# Design review: a minibinder for a TNase-like domain

The target is a TNase-like domain-containing protein from Pollutimonas.

Target sequence: MDGTVSGGRRVSASCVTDGPAGYVKVTRLLFCLILASTSGSAAGQICTISSVLDGDSLRVHCSQQEEMTQVRLAQIDAPELRQEHGKASRSFLRFICPVGMKVRIESRGQGQHKHTLGTVICNEINANIAMVMAGHAWAYSRYSPATKMHKLQDKARANHTGLWRRPDPVAPWEFRKMGR

Starting binder sequence: FKEFEPFKGSLIAMIRLMTAEERAEFKARLRAKIKEMEESGKLGDPRIYKDYMQKRFILMVIEEVDAQ

Backbone model:
């Protein structure tokens, strides 16, 4: 009359991994931050660098598009060109992302056209992260201050790297308020 | 390599923040791309050659950091 099926089949006996869990966690986290290798669905767009405008802005030409696109590097804010360290910041971005290079851009997918906010992968390097690690840009996020990018900024600051050689560098958003 | 020397300090600073595993993977990717470019037949193009030399410079800096 009633057919009750007790299906308690637990065949996943391989719960034990050969590797230490700590190794997997550490490697995965740092690997994703620095080399920007992928979760499997992060399809970026391939574009070619047309110019490097400043330490957080590029102009690119993407395939099948006639117009160039301006890309803003997400989660960072580089010194303005007229600001102290601004030209050095631009020069480092141009070094890692030279004109003519094919790059991968992982867009945030906002509704703003012609200007893309994204992650830029140059020379197998996540340029957004590299700019902060090398002391050429500030971490900038609307999210929590404890972001991974802010932790990298803290390390660059502690090591007096790049723009952090100065004891009290002016943030780009403060510089812009000065009207300069 | 002379035109790249101004960036060596920045590269060293970045590389020192990487783990040994991250550096090893970065070296492997650079070596693979360098080999691909050497086999491409395209190194006569000045922009491709500059990109190639830049990758070689970055690899050299990583190897110097690892030797320390």
């Amino acid at each position: 009359m009633d057919g009750t099926v007790s299906g308690g089949r637990r065949v996943s006996a391989s719960c034990v991994t050969d590797g230490p869990a700590g190794y997997v966690k550490v490697t995965r986290l740092l690997f994703c931050l620095i080399l920007a290798s992928t979760s499997g669905s992060a399809a970026g767009q391939i574009c070619t660098i047309s110019s490097v405008l400043d330490g957080d802005s590029l102009r690119v030409h993407c395939s099948q598009q006639e117009e160039m696109t301006q890309v803003r590097l997400a989660q960072i804010d580089a010194p303005e060109l007229r600001q102290e360290h601004g030209k050095a910041s631009r020069s480092f971005l141009r070094f890692i992302c030279p004109v003519g290079m094919k790059v991968r851009i992982e867009s945030r997918g906002q509704g703003q056209h012609k200007h893309t906010l994204g992650t830029v992968i140059c020379n197998e390097i996540n340029a957004n992260i590299a700019m902060v690690m090398a002391g050429h840009a500030w971490a900038y996020s609307r999210y929590s201050p404890a972001t991974k990018m802010h932790k990298l900024q803290d390390k660059a600051r502690a090591n007096h790297t790049g723009l952090w050689r100065r004891p009290d560098p002016v943030a780009p958003w403060e510089f812009r308020k000065m009207g300069r | 390599f002379k035109e790249f020397e101004p960036f060596k300090g920045s590269l060293i600073a970045m590389i020192r923040l990487m783990t040994a595993e991250e550096r090893a993977e970065f070296k492997a990717r650079l070596r693979a791309k360098i080999k691909e470019m050497e086999e491409s037949g395209k190194l006569g193009d000045p922009r491709i050659y500059k990109d190639y030399m830049q990758k070689r410079f970055i690899l050299m800096v990583i190897e110097e950091v690892d030797a320390q």

All the structures here are modelled, and changes in binding were judged by a structure predictor's own score for the interface, never at the bench.

## 1. Positions 7, 10, 21 and 54

The Phe7Asn, Ser10Ile, Glu21Phe, Gln54Phe mutant is thought to leave this binder much less able to bind the target. In the parent sequence, Phe7 on helix 1 packed against target Ser91, Phe92 and Phe95, while Ser10 sat on Phe92 and hydrogen-bonded to His136. Gln54 on helix 3 packed on Phe95 and hydrogen-bonded to its backbone, and Glu21 on helix 2 only grazed Thr27. The mutant could not be placed reliably, so its own contacts are unknown. One plausible factor is that isoleucine's side chain cannot hydrogen-bond to His136. None of the swaps was kept.

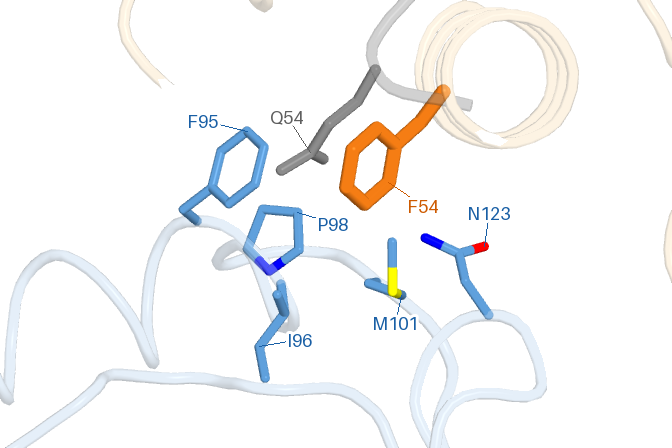
Gln54Phe, with the old side chain in gray, the new one in orange and target residues including Phe95, Pro98, Met101 and Asn123 in blue. Here and below, any dashes link polar atoms that lie close in one sampled model; the discussion ignores those that don't recur across predictions.

## 2. Positions 7, 14, 17 and 26

Next came a mutant with Phe7Tyr, Met14Arg, Leu17Phe and Phe26Pro; predicted verdict: strongly detrimental. Besides Phe7, these swaps touched Met14, which packed on target Ala130 and Met133, and Leu17, which packed on Met133 and Lys155. On helix 2, Phe26 covered Leu35 and Ile125. Again the model gave no dependable placement. Proline tends to disrupt helices, so Phe26Pro may have contributed, though the four swaps cannot be separated here. The parent sequence stayed in place.

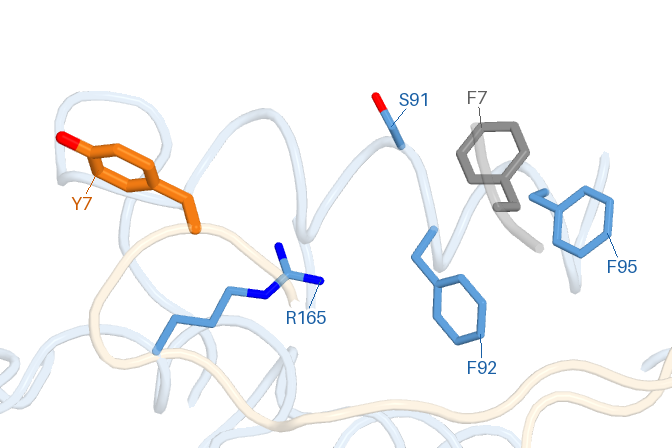
Phe7Tyr, laid onto the earlier design's pose, beside target Ser91, Phe92 and Phe95.

## 3. Positions 10, 17, 26 and 65

The binder bearing Ser10Asp, Leu17Ile, Phe26Thr and Val65Phe is predicted to engage the target much less tightly than the parent sequence does. Asp10 kept the hydrogen bond to target His136 and added packing there, and Ile17 still packed on Met133 and Lys155. Thr26, however, lost steady contact, and residue 65 had none before or after. The whole pose shifted: binder Leu11 and Gln54 came away from Phe95, while Phe57 moved onto Phe95 and Asn123, and Met18 onto Met133. Threonine's smaller, more polar side chain may have weakened the helix 2 contact. The mutant was set aside.

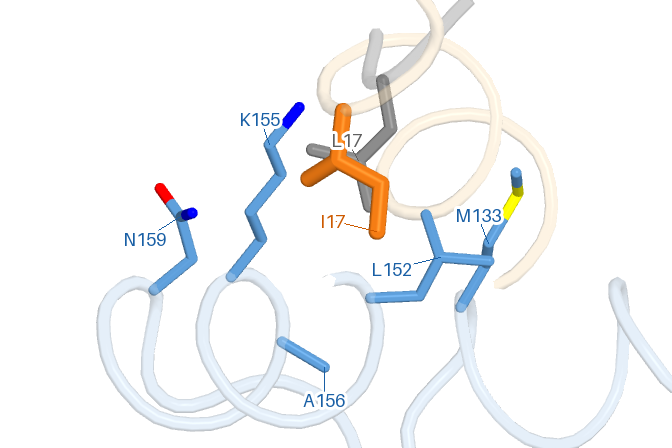
Leu17Ile, with target Met133, Leu152, Lys155 and Ala156.

## 4. Positions 17, 21 and 55

The Leu17Phe, Glu21Asn, Lys55His mutant is thought to leave this binder less able to bind the target, a plain loss rather than a collapse. Phe17 packed on target Met133 and Lys155, just as Leu17 had. On helix 3, His55 kept both the packing and the hydrogen bond that Lys55 made with Asn123. Asn21 lost only a faint touch on Thr27, and binder Arg47 gained packing on Gly100. These contacts do not explain the drop. The parent sequence was retained.

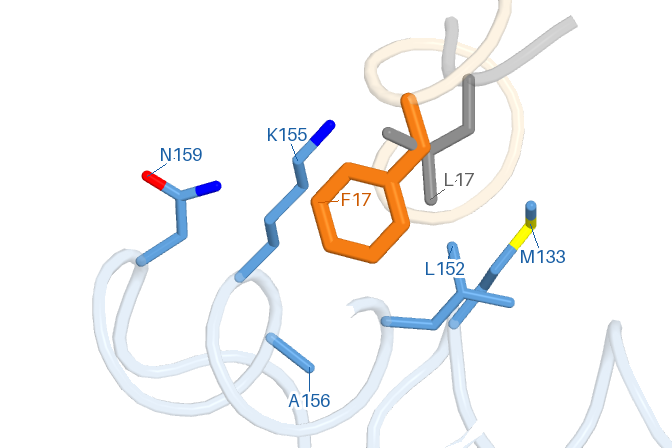
Leu17Phe, with target Met133, Leu152, Lys155 and Ala156.

## 5. Positions 22, 26, 47 and 54

Glu22Asp, Phe26Thr, Arg47Gln and Gln54Ala were modelled together; predicted verdict: inconsequential. Asp22 gave up Glu22's packing on target Phe31 and Ile34, and Thr26 merely brushed Glu124 and Ile125. Ala54 lost the hydrogen bond to the Phe95 backbone and nearly all its packing, and binder Arg29 lost its salt bridge with Glu124. In return, the side chain of Gln47 hydrogen-bonded to the Val99 backbone, Met14 reached Ile125, Met18 reached Met133 and Ile58 reached Asn123. The new contacts may have offset the lost ones. With no gain predicted, the parent sequence was kept.

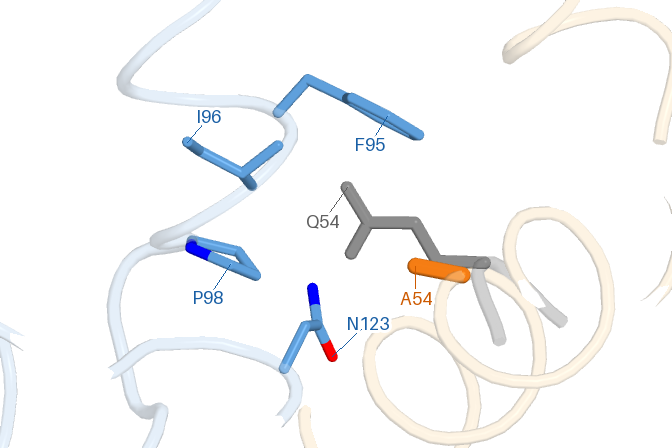
Gln54Ala, with target Phe95, Ile96, Pro98 and Asn123.

## 6. Positions 29, 54 and 55

The binder bearing Arg29Val, Gln54Leu and Lys55Gln is predicted to engage the target about as tightly as the parent sequence does. Arg29 on helix 2 had hydrogen-bonded to target Ser37 and paired its charge with Glu124; Val29 only packed on Glu124. Leu54 dropped the hydrogen bond to the Phe95 backbone but packed on Phe95 and Pro98. Gln55 still packed on Asn123 without hydrogen-bonding to it, and binder Phe57 gained contact with Phe95. Added hydrophobic packing may have balanced the lost polar contacts. These swaps were not carried forward.

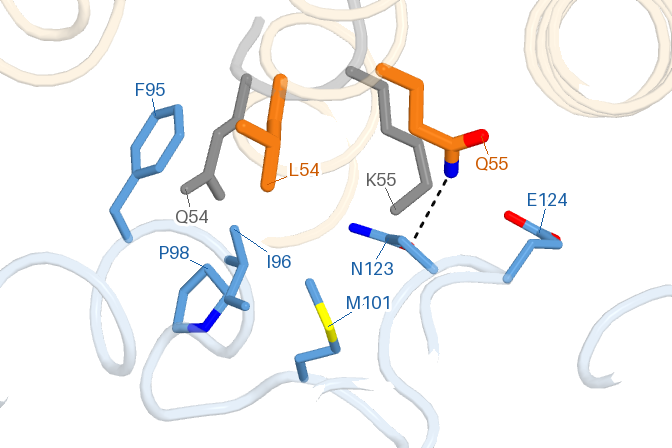
Gln54Leu and Lys55Gln, with target Phe95, Pro98, Asn123 and Glu124.

## 7. Positions 7, 10, 15 and 17

The Phe7Tyr, Ser10Asp, Ile15Leu, Leu17Ile mutant is thought to leave this binder better able to bind the target. Tyr7 kept Phe7's packing on target Ser91, Phe92 and Phe95 and added a hydrogen bond to Ser91. Asp10 held the hydrogen bond to His136 and packed on it too, while Ile17 extended its packing to Ala156. Residue 15 made no steady contact either way. Elsewhere, Met14 gained Ile125, Met18 gained Met133 and Leu30 gained Glu124, though Arg29 lost its salt bridge with Glu124. The extra polar contact from Tyr7 may have helped, but no single swap can claim the gain. All four became part of the parent sequence.

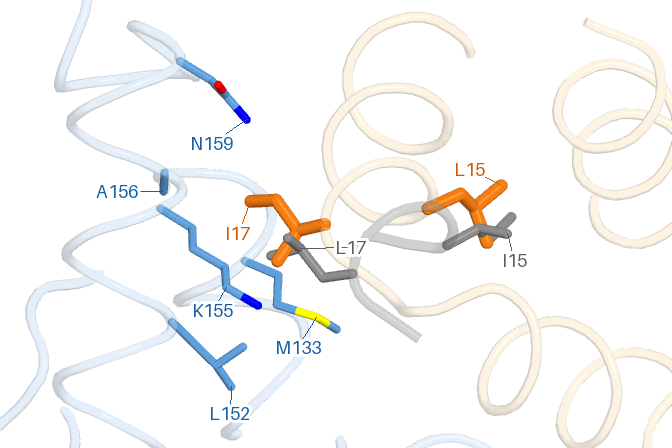
Leu17Ile and Ile15Leu, with target Met133, Leu152, Lys155 and Ala156.

## 8. Positions 25, 26 and 55

Glu25Trp, Phe26Tyr and Lys55Arg were tried on the updated parent; predicted verdict: strongly detrimental. Tyr26 kept Phe26's packing on target Glu124 and Ile125, and Trp25, replacing a residue without steady contact, barely reached Glu124. Arg55 kept the hydrogen bond to Asn123 and added a salt bridge with Glu124. Arg29 formed a salt bridge with Glu124 too, but lost its hydrogen bond to that residue's backbone, and Leu30 and Lys33 lost their packing there. The bulk of Trp25 may have disturbed helix 2, but the contacts alone do not account for so large a fall. The parent sequence was unchanged.

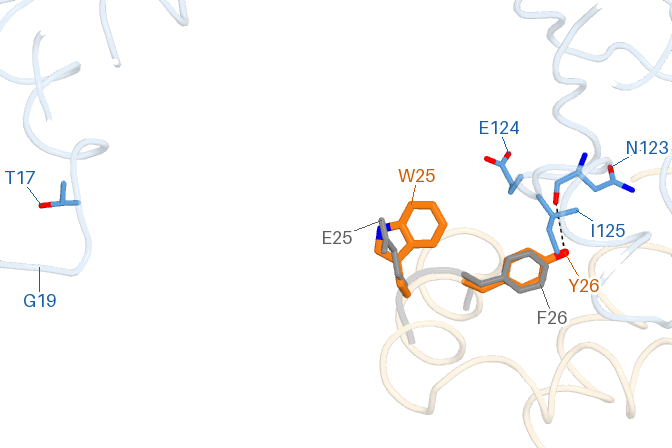
Phe26Tyr and Glu25Trp, with target Asn123, Glu124 and Ile125.

## 9. Positions 7, 21, 29 and 54

The binder bearing Tyr7Lys, Glu21Tyr, Arg29Glu and Gln54Lys is predicted to engage the target much less tightly than the parent sequence does. Tyr7 had been packed among target Ser91, Phe92 and Phe95. Arg29 hydrogen-bonded to the Glu124 backbone, and Gln54 hydrogen-bonded to both Asn123 and the Phe95 backbone. Residue 21 had no steady contact. No trustworthy placement emerged for the mutant. Arg29Glu would put a negative charge near Glu124, where repulsion is a likely cost. The swaps were dropped.

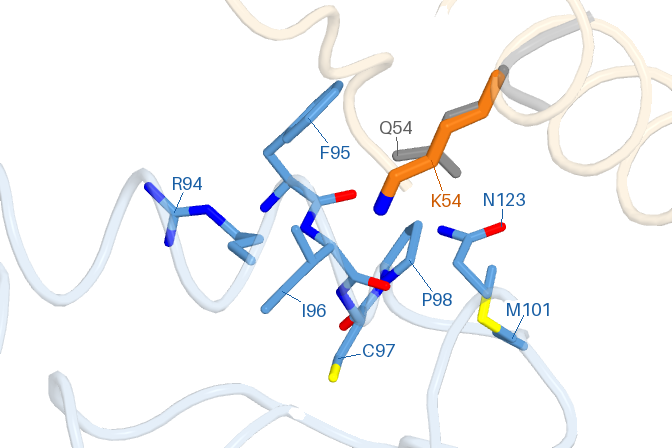
Gln54Lys, laid onto the earlier design's pose, near target Phe95, Pro98, Met101 and Asn123.

## 10. Positions 10, 19 and 22

The Asp10Ile, Thr19Glu, Glu22Asn mutant is thought to leave this binder much less able to bind the target. Only Asp10 had steady contacts to lose: packing on target Phe92 and His136, and a hydrogen bond to His136. Thr19, in the loop after helix 1, and Glu22 had none. The mutant's pose was too uncertain to read. Isoleucine cannot replace the hydrogen bond, which may account for part of the drop. Asp10 stayed in the parent sequence.

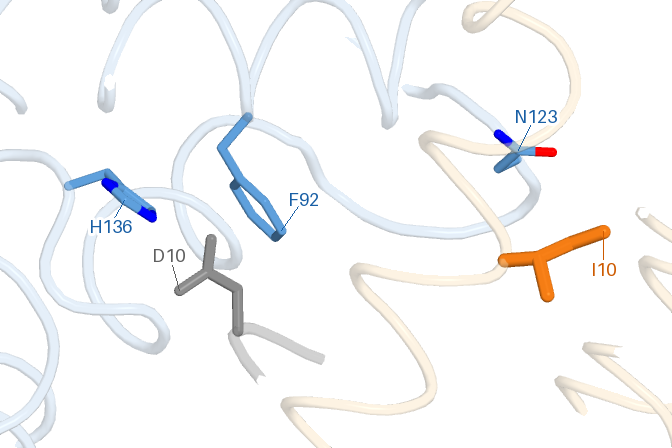
Asp10Ile, laid onto the earlier design's pose, near target Phe92, Asn123 and His136.

## 11. Positions 7, 10 and 55

Tyr7Leu, Asp10Phe and Lys55Tyr were combined; predicted verdict: strongly detrimental. All three replaced residues were in working contact: Tyr7 with target Ser91, Phe92 and Phe95, Asp10 with Phe92 and His136, and Lys55 with Asn123 through packing and a hydrogen bond. The model found no reliable arrangement for the replacements. Leu7 and Phe10 both lack side-chain hydrogen-bonding groups, a possible handicap beside Ser91 and His136. The parent sequence carried on.

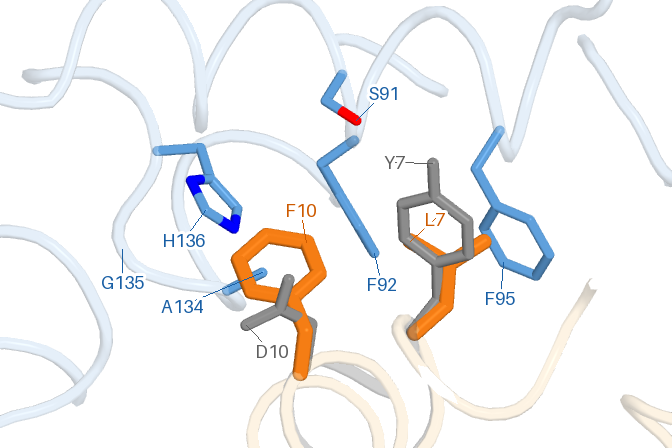
Asp10Phe and Tyr7Leu, laid onto the earlier design's pose, near target Ser91, Phe92, Phe95 and His136.

## 12. Positions 22, 30 and 47

The binder bearing Glu22Asp, Leu30Trp and Arg47Glu is predicted to engage the target much less tightly than the parent sequence does. Leu30 on helix 2 had packed on target Glu124; Trp30 packed on Asn123 and Ile125 instead. Residue 22 made no steady contact before or after, and Glu47 lost a faint touch on Gly100. The pose shifted, costing Met14 its contact with Ile125, Met18 its contact with Met133 and Phe26 its contact with Glu124. Tryptophan's extra bulk may have pushed the helix out of place. The mutant was not adopted.

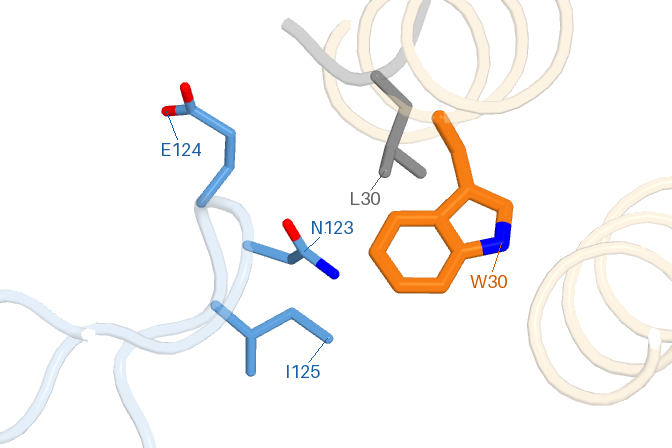
Leu30Trp, with target Asn123, Glu124 and Ile125.

## 13. Positions 7, 14 and 54

The Tyr7Phe, Met14Val, Gln54Phe mutant is thought to leave this binder much less able to bind the target. Phe7 kept the packing but lost the hydrogen bond to target Ser91. Val14 touched only Ala130, where Met14 had also covered Ile125, Met133 and Ala134. Phe54 packed on Phe95, Ile96, Met101 and Asn123 but lost both of Gln54's hydrogen bonds. Met18, Arg29 and Leu30 lost contacts as well. Valine's shorter side chain probably explains the reduced reach at position 14. The parent sequence held.

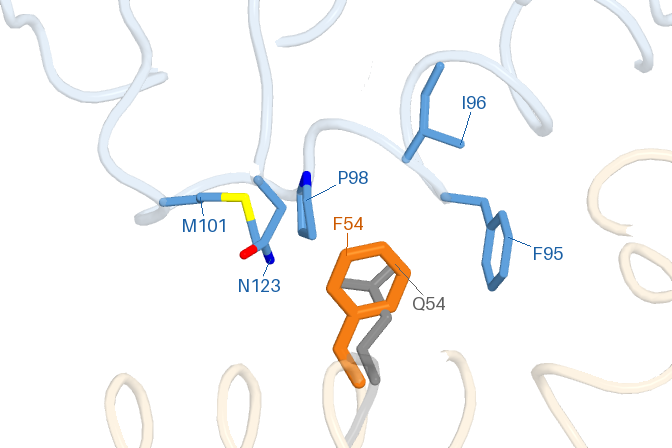
Gln54Phe, with target Phe95, Ile96, Met101 and Asn123.

## 14. Positions 14, 26 and 30

Met14Ala, Phe26Val and Leu30Phe went in together; predicted verdict: strongly detrimental. Ala14 kept target Met133 and Ala134 but lost Ile125 and Ala130. Val26 lost all steady contact, and Phe30 exchanged Glu124 for Ile125. Arg29 lost its hydrogen bond to the Glu124 backbone, Lys33 its packing on Glu124 and Gln54 its packing on Phe95. The smaller side chains at 14 and 26 likely left less surface buried. No swap was carried forward.

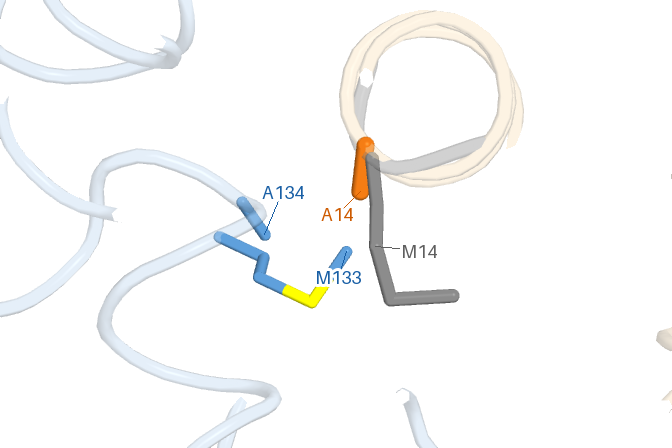
Met14Ala, with the old binder laid onto the new pose, beside target Met133 and Ala134.

## 15. Positions 10, 21, 22 and 26

The binder bearing Asp10Phe, Glu21Arg, Glu22Arg and Phe26Asn is predicted to engage the target much less tightly than the parent sequence does. Asp10's contacts with target Phe92 and His136 were at stake, as was Phe26's packing on Glu124 and Ile125. Residues 21 and 22 had no steady contact. The mutant's placement was unreliable. Phenylalanine cannot supply Asp10's hydrogen bond to His136, a likely part of the cost. The parent sequence remained.

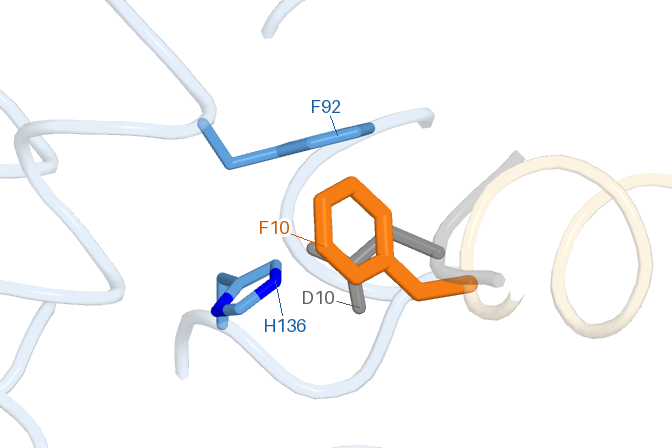
Asp10Phe, laid onto the earlier design's pose, near target Phe92 and His136.

## 16. Positions 51, 54 and 65

The Asp51Leu, Gln54Asn, Val65Phe mutant is thought to leave this binder better able to bind the target. Asp51 on helix 3 had barely met target Met101; Leu51 packed on Pro98, Gly100 and Met101. Asn54 gave up packing on Phe95 but kept the hydrogen bonds to Asn123 and the Phe95 backbone. Residue 65 stayed out of steady contact. Lys55 gained a salt bridge with Glu124, Met14 exchanged Ile125 for Phe92, and Arg29 lost its hydrogen bond to the Glu124 backbone. Leucine suits the hydrophobic side chains of Pro98 and Met101, which may explain some of the gain. All three swaps were adopted.

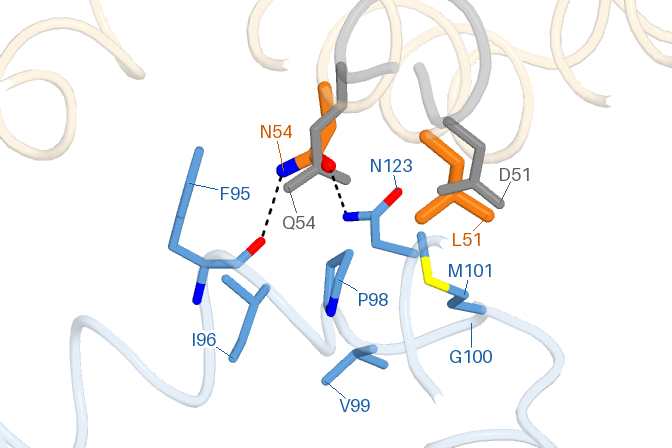
Gln54Asn and Asp51Leu, with target Phe95, Pro98, Gly100, Met101 and Asn123.

## The best design

This last mutant is the overall best, with predicted binding far better than the starting design's.

Final binder sequence: FKEFEPYKGDLIAMLRIMTAEERAEFKARLRAKIKEMEESGKLGDPRIYKLYMNKRFILMVIEEFDAQ

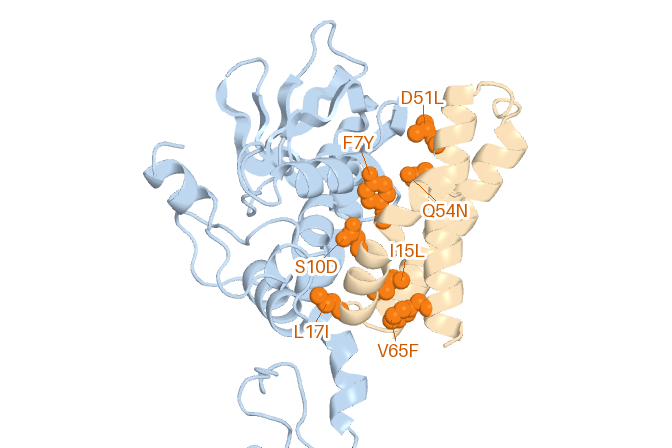
The whole final complex, with the target in pale blue, the binder in pale orange and the side chains that differ from the start as orange spheres.

## What this target wants from a binder

The predictions favor a helix 1 that is mostly hydrophobic with one well-placed acid. Position 7 wants an aromatic side chain against target Ser91, Phe92 and Phe95; Asn, Lys and Leu appeared only in much weaker mutants. Position 10 favors Asp beside His136, and the Ile and Phe swaps there always accompanied large losses. Position 14 favors Met, since Arg, Val and Ala all came with large losses. Position 17 suits Ile or Leu near Met133 and Lys155, while Phe appeared only in weaker mutants.

On helix 2, Phe26, Arg29 and Leu30 gather around Glu124, with Phe26 also on Ile125. Keep Phe26 by default, although one Thr26 mutant held level. Avoid a negative charge at 29, where Val was tolerated, and avoid Trp or Phe at 30.

On helix 3, Leu51 looks promising against Pro98, Gly100 and Met101, though it was tried only once. Position 54 favors Asn or Gln, which can hydrogen-bond to Asn123 and the Phe95 backbone; Ala and Leu held level, while Phe and Lys accompanied large losses. Lys55 is the safest choice near Asn123 and Glu124, with Gln tolerated and His, Arg and Tyr seen only in weaker mutants.

Swaps almost always came in groups, so these are leanings rather than proven rules, and single swaps at 10, 51 and 54 would test them best.